# Swapping interface residues in an antibody Fv against filamentous hemagglutinin

The starting design is an antibody Fv that sits across strands and loops of bacterial filamentous hemagglutinin, possibly a single domain of that protein. All structures and binding effects here are computed, not measured.

Target: MLGANGTKTASKTLWKGKGKERIDVENPNPGQRPGQVHYQDNKNNKYLYDPETKSFPNAPKSVNKMLSDKKFRAAIDKAMTKYLGE

Starting design: VH: QVQLQQSGPRLVRPSQTLSLTCAISGDSISSNNARWSWIRQSPSRGLEWLGRTKPPDSDNDDYAVSVKSRITVNPDTSRNQFTLQLNSVTPEDTALYYCARDGGTGGEQGFYFAYWGQGTLVTVSS VL: QSALTQPASVSGSPGQSITISCTGTSSDVKRLGYVSWYQQHPDKAPKVLLYEVNQRPSGVSSRFSGSKSGNTASLTISGLQAEDQADYHCSSLYYPSKFVFGGGTKLTVL

Co-folded model of the target and the binder:
Amino acid sequence: MLGANGTKTASKTLWKGKGKERIDVENPNPGQRPGQVHYQDNKNNKYLYDPETKSFPNAPKSVNKMLSDKKFRAAIDKAMTKYLGE
Amino acid sequence: QVQLQQSGPRLVRPSQTLSLTCAISGDSISSNNARWSWIRQSPSRGLEWLGRTKPPDSDNDDYAVSVKSRITVNPDTSRNQFTLQLNSVTPEDTALYYCARDGGTGGEQGFYFAYWGQGTLVTVSS
Amino acid sequence: QSALTQPASVSGSPGQSITISCTGTSSDVKRLGYVSWYQQHPDKAPKVLLYEVNQRPSGVSSRFSGSKSGNTASLTISGLQAEDQADYHCSSLYYPSKFVFGGGTKLTVL
């Protein structure tokens, strides 16, 4: 279960883009409920990060292209290690 | 209330294309965080997710591996509906077909199916 | 060919509690984190009972509860009633196919 070895965390923003764009991490009940990392766009669409593919498989190409940005990638890495225990 | 109304033929010959339509009321096919799926059920195999609509310009198909070479799921925003096309059907495609909306209200994506159509029994037979 | 294994049938008497299991059988399914449960009466579409292991949608009785231990999720129905007689399906993410369902469990109320 993602986040089982992580820190109990309500929604926390680790990256902000223009407008409402952000990356949040959530780990509300480690080991009992899954943690997650998602990107939220300016229209409030949420796209979950998949640690297996290291991408947002249900997102537009433009979202996955942001993975080449250093700060964007660093936020995901921080979410995975610091909050989700990966 | 979100309601899903299915239509389409009940008998399809082997090698033909199975086509079904799901009309949406009480919600928009373009709603944020909504995805629209096809699921089928047979007596011997139970429930089987087939695929769903995806965002424009997505790199990844949202189709089950078992059918991805034969399936197309298309939104029709002008009619607030979506379709299933399953090519080259065989008798093993005989099933009760459902459309479904995944995610509840509040933006959960792709992890459960809160609303279902009434089901369409499709028989593939000579 | 399901990556999720459920018992084919379970039974119980009115007022009792029963538990239906859902076990991941593939090493490629790293987590049963997004498990959902559906109730299906004859000739009806499935109805969601639980999502994300133990979250109950509005309008679903608190008699339905969920849990997870290791690679097994469980649906528990307490205070069993005659109308609980139905088929029960679990579902989870199954990489790479996105979603899989268990084979289903027929619950008989005696």

Numbering runs sequentially along each chain. Antibody residues are marked VH or VL; unmarked residues belong to the target.

CDR-H2 lies along the target from Pro57 to Lys61, while CDR-H1 and CDR-H3 meet the strand around Lys46. VL Glu52 and VL Gln55 hold Arg33, with VL Tyr34 against Pro34. Each step modifies the incumbent, the best design so far.

## Step 1: VH arginine 52 to threonine, VL lysine 98 to glutamine

These swaps are expected to leave affinity about the same, so the incumbent stays. VH Arg52 hydrogen-bonds to Asn58, whereas the shorter threonine finds no lasting partner. VL position 98 has none either way. The hydrogen bond therefore looks dispensable here.

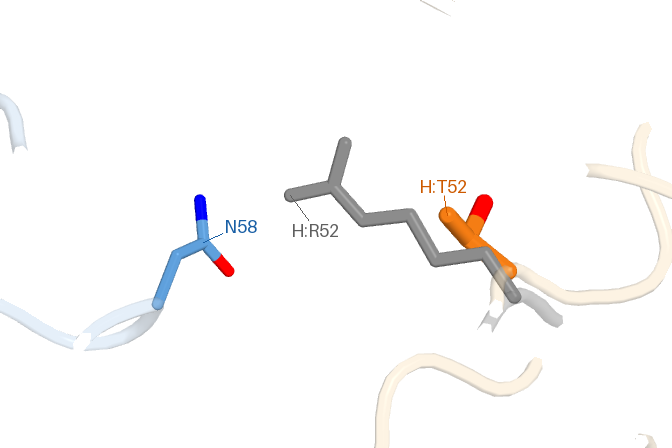
VH arginine 52 (gray, old) to threonine (orange, new), with target Asn58 in blue. Each close-up shows one of several predicted models, with close polar atoms joined by dashes; some don't hold up in repeat predictions, and the text doesn't count them.

## Step 2: VH aspartate 57 to tryptophan

Reduced affinity is expected, and the swap is dropped. VH Asp57 makes a backbone-to-backbone hydrogen bond with Lys61, but the tryptophan variant cannot be placed reliably. Even a backbone contact can depend on its side chain, and a bulky indole may distort the loop.

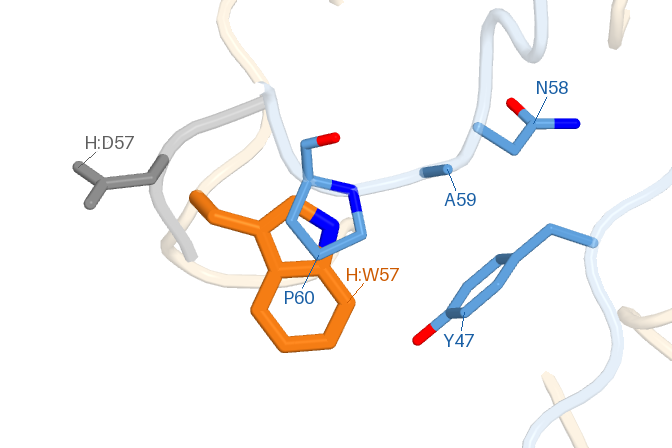
VH aspartate 57 to tryptophan, with target Tyr47, Asn58, Ala59 and Pro60.

## Step 3: VH proline 55 to serine, VL lysine 98 to phenylalanine

The pair is expected to reduce affinity and is discarded. VH Pro55 rests against Asn58, Ala59 and Pro60, while VL Lys98 has no stable contact. The variant's binding geometry is uncertain. Serine may sacrifice proline's packing and rigidity, though the phenylalanine could also be responsible.

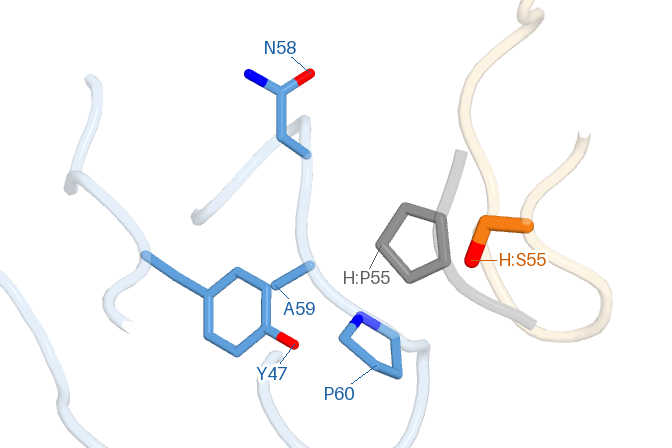
VH proline 55 to serine, with target Tyr47, Asn58, Ala59 and Pro60.

## Step 4: VL leucine 32 to valine, VL tyrosine 34 to tryptophan

Expected affinity holds level, and neither swap is kept. Valine gives up a faint touch on Met1. Tryptophan retains tyrosine's Pro34 contact and also covers Gln36 and Leu48. Elsewhere, VH Thr105 engages Tyr47 and Leu48 as VH Asn32 leaves Asn45, so the wider contact brings no evident net benefit.

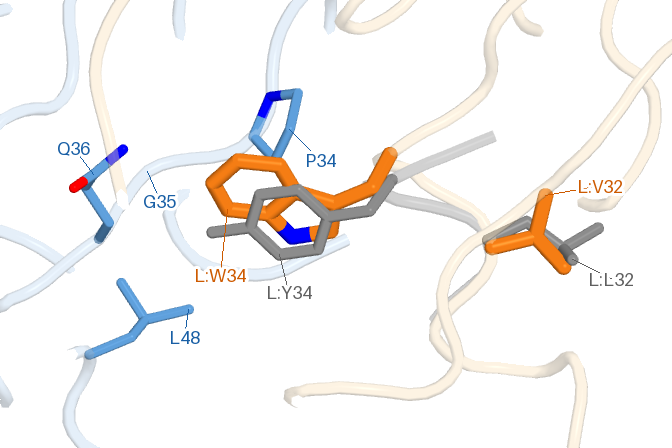
VL tyrosine 34 to tryptophan and VL leucine 32 to valine, with target Pro34, Gln36 and Leu48.

## Step 5: VH aspartate 59 to serine, VL arginine 31 to glycine

Together these are expected to reduce affinity, so the incumbent stands. VH Asp59 forms a salt bridge with Lys61, and VL Arg31 brushes the target's N-terminus and Asp50 to Glu52. No dependable arrangement emerges for the variant. Both swaps remove a charge near an opposite one, and either loss might matter.

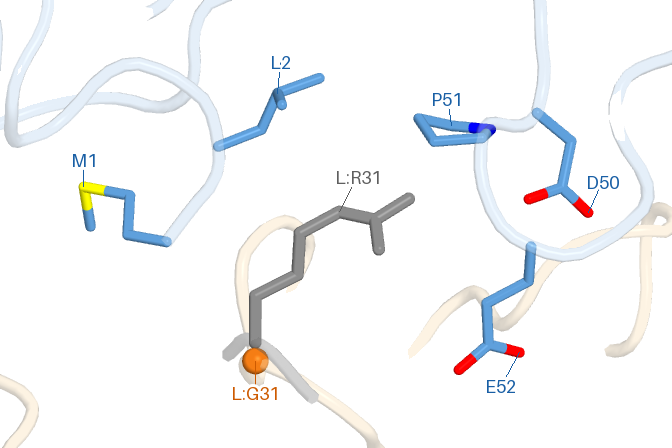
VL arginine 31 to glycine, with target Met1, Leu2, Asp50, Pro51 and Glu52.

## Step 6: VH aspartate 57 to asparagine, VL lysine 30 to arginine

The prediction is reduced affinity, and both swaps are set aside. Beforehand, VH Asp57 bonds to the Lys61 backbone and VL Lys30 grazes Met1; afterward, the contacts are too uncertain to read. Taken with step 2, this hints that aspartate's charge matters as well as its size, although the VL swap confounds that inference.

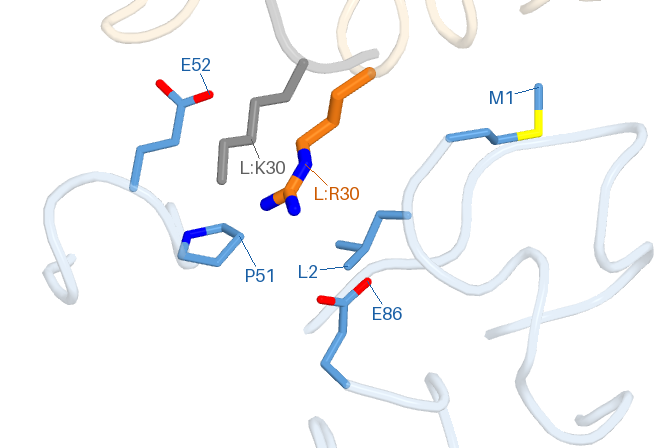
VL lysine 30 to arginine, with target Met1, Leu2, Pro51, Glu52 and Glu86.

## Step 7: VH glutamine 109 to proline

No real change in affinity is expected, so glutamine stays. Proline trades a hydrogen bond to the Lys46 backbone for packing against Lys46 and Leu48. VL Tyr34 also reaches Leu48, and VL Asn54 bonds to the Gln32 backbone. These gains plausibly offset the lost bond.

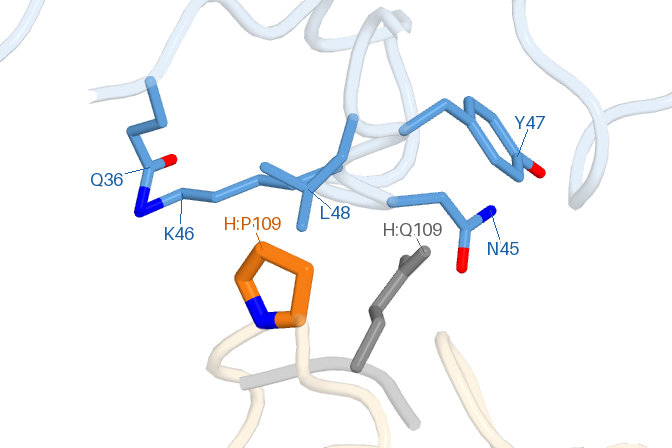
VH glutamine 109 to proline, with target Lys46, Tyr47 and Leu48.

## Step 8: VH asparagine 32 to lysine, VL glutamine 55 to glutamate

This combination is expected to reduce affinity sharply and is rejected. VH Asn32 bonds to the Lys43 backbone and leans on Asn45, while VL Gln55 hydrogen-bonds to Arg33. The variant has no trustworthy placement. Lysine may be repelled by Lys43, but its effect cannot be separated from the glutamate's.

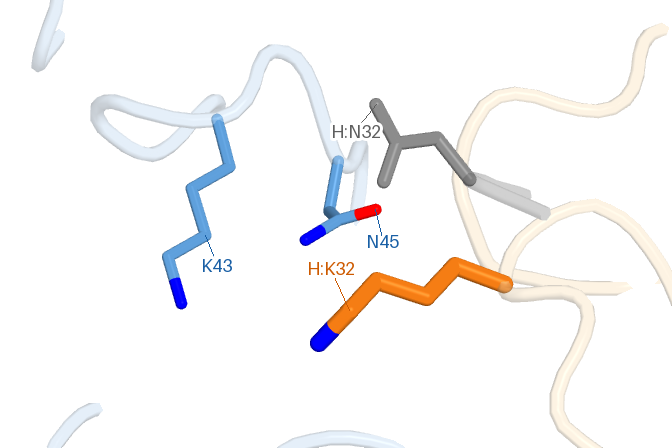
VH asparagine 32 to lysine, with target Lys43 and Asn45.

## Step 9: VH serine 58 to phenylalanine

This swap is expected to enhance affinity, and the variant becomes the incumbent. Serine only skims Pro57 and Ala59, whereas phenylalanine lies against Asn58, Ala59 and Pro60. Burying alanine and proline surface under an aromatic ring probably outweighs two losses: VH Asn32's packing on Asn45 and VH Asn60's bond to the Pro57 backbone.

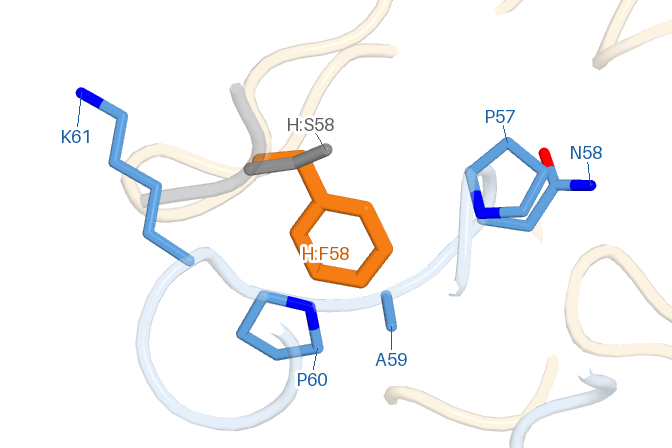
VH serine 58 to phenylalanine, with target Pro57 through Lys61.

## Step 10: VH glycine 110 to arginine

Affinity is expected to stay roughly unchanged, and the swap is not adopted. Glycine has no persistent contact, while arginine puts a positive charge near Arg33. New contacts, from VH Gln109 to Asn58 and from VL Glu52 to Pro34, may balance that repulsion.

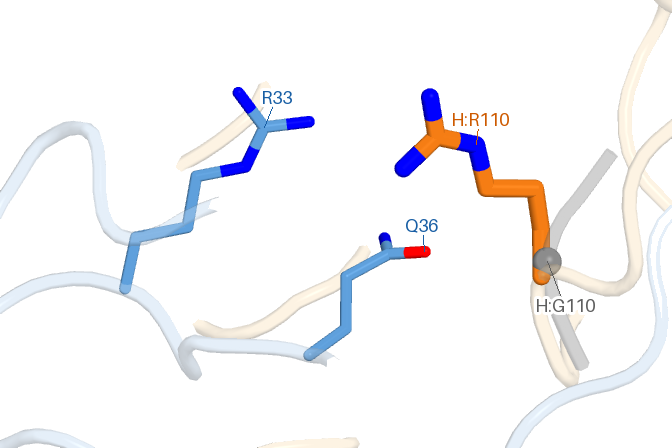
VH glycine 110 to arginine, with target Arg33 and Gln36.

## Step 11: VH asparagine 32 to tyrosine, VH glycine 110 to arginine

Enhanced affinity is expected, and both swaps join the incumbent. VH Asn32 only grazes Asn45 and Tyr47, but tyrosine settles against Pro60, a natural partner for an aromatic ring. The arginine again sits near Arg33. VH Asn60 regains its Pro57 bond, VH Gln109 bonds to the Asn58 backbone, and VL Glu52 meets Pro34. Since arginine alone is neutral, the gain likely comes from tyrosine or from the combination.

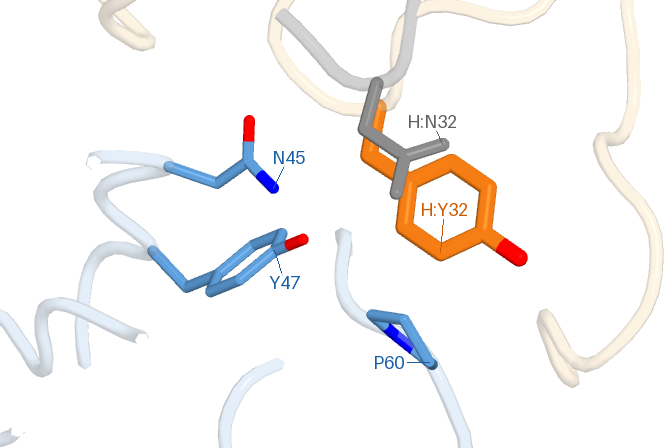
VH asparagine 32 to tyrosine, with target Asn45, Tyr47 and Pro60.

## Step 12: VH aspartate 59 to glutamate, VL lysine 30 to glycine

The two swaps are expected to enhance affinity greatly and are carried forward. Glutamate still rests on Lys61 but lacks aspartate's salt bridge, and glycine drops a marginal Met1 contact. These local changes do not explain the gain.

Elsewhere, VH Asn60 packs against Pro57, VH Phe111 against Asn58 and VL Leu32 against Leu2, while VH Arg35 loses its bond to Asn58. The loops may be seating more snugly, though neither swap can take sole credit.

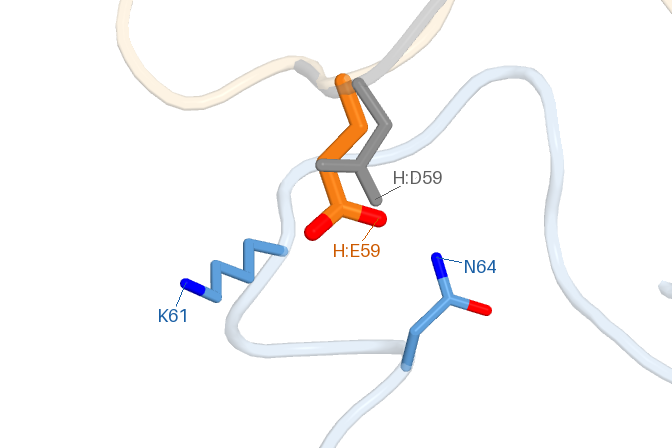
VH aspartate 59 to glutamate, with target Lys61 and Asn64.

## Step 13: VH arginine 52 to leucine, VL glutamate 52 to arginine

A reduction in affinity is expected, leaving the incumbent in place. Leucine loses the Asn58 hydrogen bond. VL Arg52 gains a bond to the Pro34 backbone but replaces the Arg33 salt bridge with a like-charge encounter. VH Glu59 and VH Asn60 lose their contacts, while VH Tyr32, VH Arg35 and VH Lys54 gain others nearby. Because step 1 tolerates losing VH Arg52, the charge reversal is the likelier cause, though it is not tested alone.

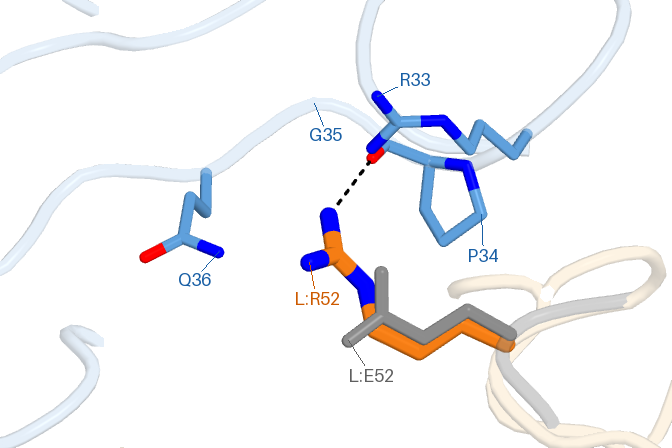
VL glutamate 52 to arginine, with target Arg33 through Gln36.

## Step 14: VH glutamate 108 to threonine, VL tyrosine 95 to leucine

Expected affinity is essentially unchanged, so neither swap is retained. Threonine keeps glutamate's packing on Lys46 without the salt bridge. Leucine loses tyrosine's contacts with target Glu52 and Thr53, and VL Leu32 leaves Leu2. These interactions apparently contribute little on balance.

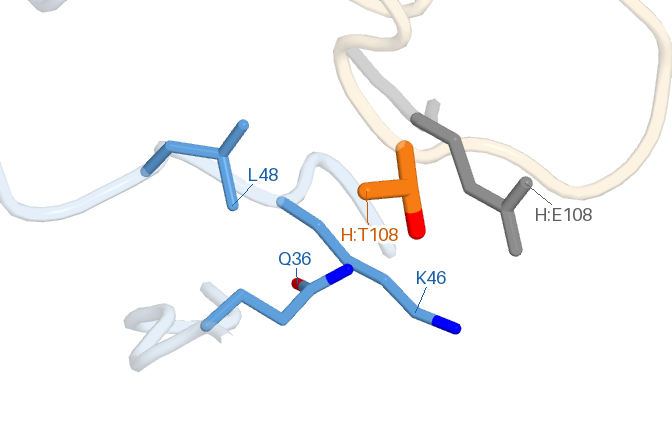
VH glutamate 108 to threonine, with target Gln36, Lys46 and Leu48.

## Step 15: VH glutamine 109 to phenylalanine

The swap is expected to reduce affinity and is dropped. Glutamine now lies against Tyr47 and Leu48 and hydrogen-bonds to the backbones of Leu48 and Asn58. Phenylalanine merely brushes Lys46 and Leu48, and both VH Phe111 and VL Pro96 lose contacts with Asn58. The ring probably fits this polar site poorly, offering neither glutamine's bonds nor the close packing that proline finds in step 7.

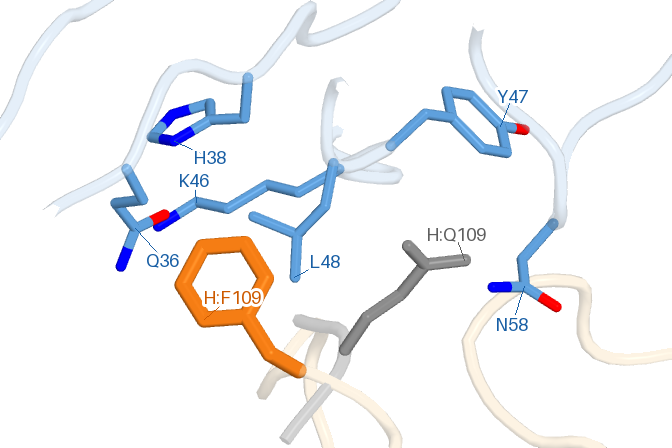
VH glutamine 109 to phenylalanine, with target Lys46, Tyr47, Leu48 and Asn58.

## The final design

The step 12 incumbent is the overall best, with greatly enhanced predicted affinity over the start. In VH it carries asparagine 32 to tyrosine, serine 58 to phenylalanine, aspartate 59 to glutamate and glycine 110 to arginine; in VL, lysine 30 to glycine.

Final design: VH: QVQLQQSGPRLVRPSQTLSLTCAISGDSISSYNARWSWIRQSPSRGLEWLGRTKPPDFENDDYAVSVKSRITVNPDTSRNQFTLQLNSVTPEDTALYYCARDGGTGGEQRFYFAYWGQGTLVTVSS VL: QSALTQPASVSGSPGQSITISCTGTSSDVGRLGYVSWYQQHPDKAPKVLLYEVNQRPSGVSSRFSGSKSGNTASLTISGLQAEDQADYHCSSLYYPSKFVFGGGTKLTVL

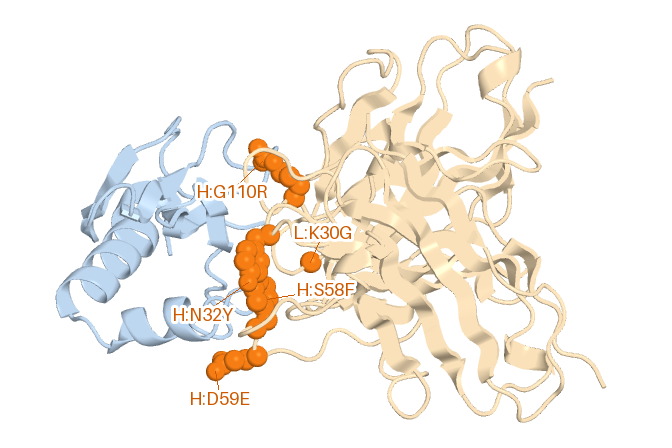
The final complex, with the target pale blue, the binder pale orange and side chains that differ from the start as orange spheres.

## What this target wants from a binder

The predictions favor close packing along Pro57 to Lys61. The clearest evidence supports an aromatic ring at VH position 58, alongside VH Asp57 and probably VH Pro55. VH Tyr32, VH Glu59 and VL Gly30 are supported only through paired swaps, and the tyrosine's Pro60 contact does not persist in the final model.

At Tyr47 and Leu48, the models favor VH Gln109, which can bond to the target backbone, with hydrophobic cover from VH Phe111 and VL Tyr34. Arg33 appears to suit acidic VL Glu52 with neutral, polar VL Gln55, and it tolerates VH Arg110 nearby.

The predictions argue against bulky aromatics at VH positions 57 and 109. With less certainty, they also disfavor a positive charge at VL position 52 or VH position 32, and removing the charges at VH position 59 and VL position 31 together.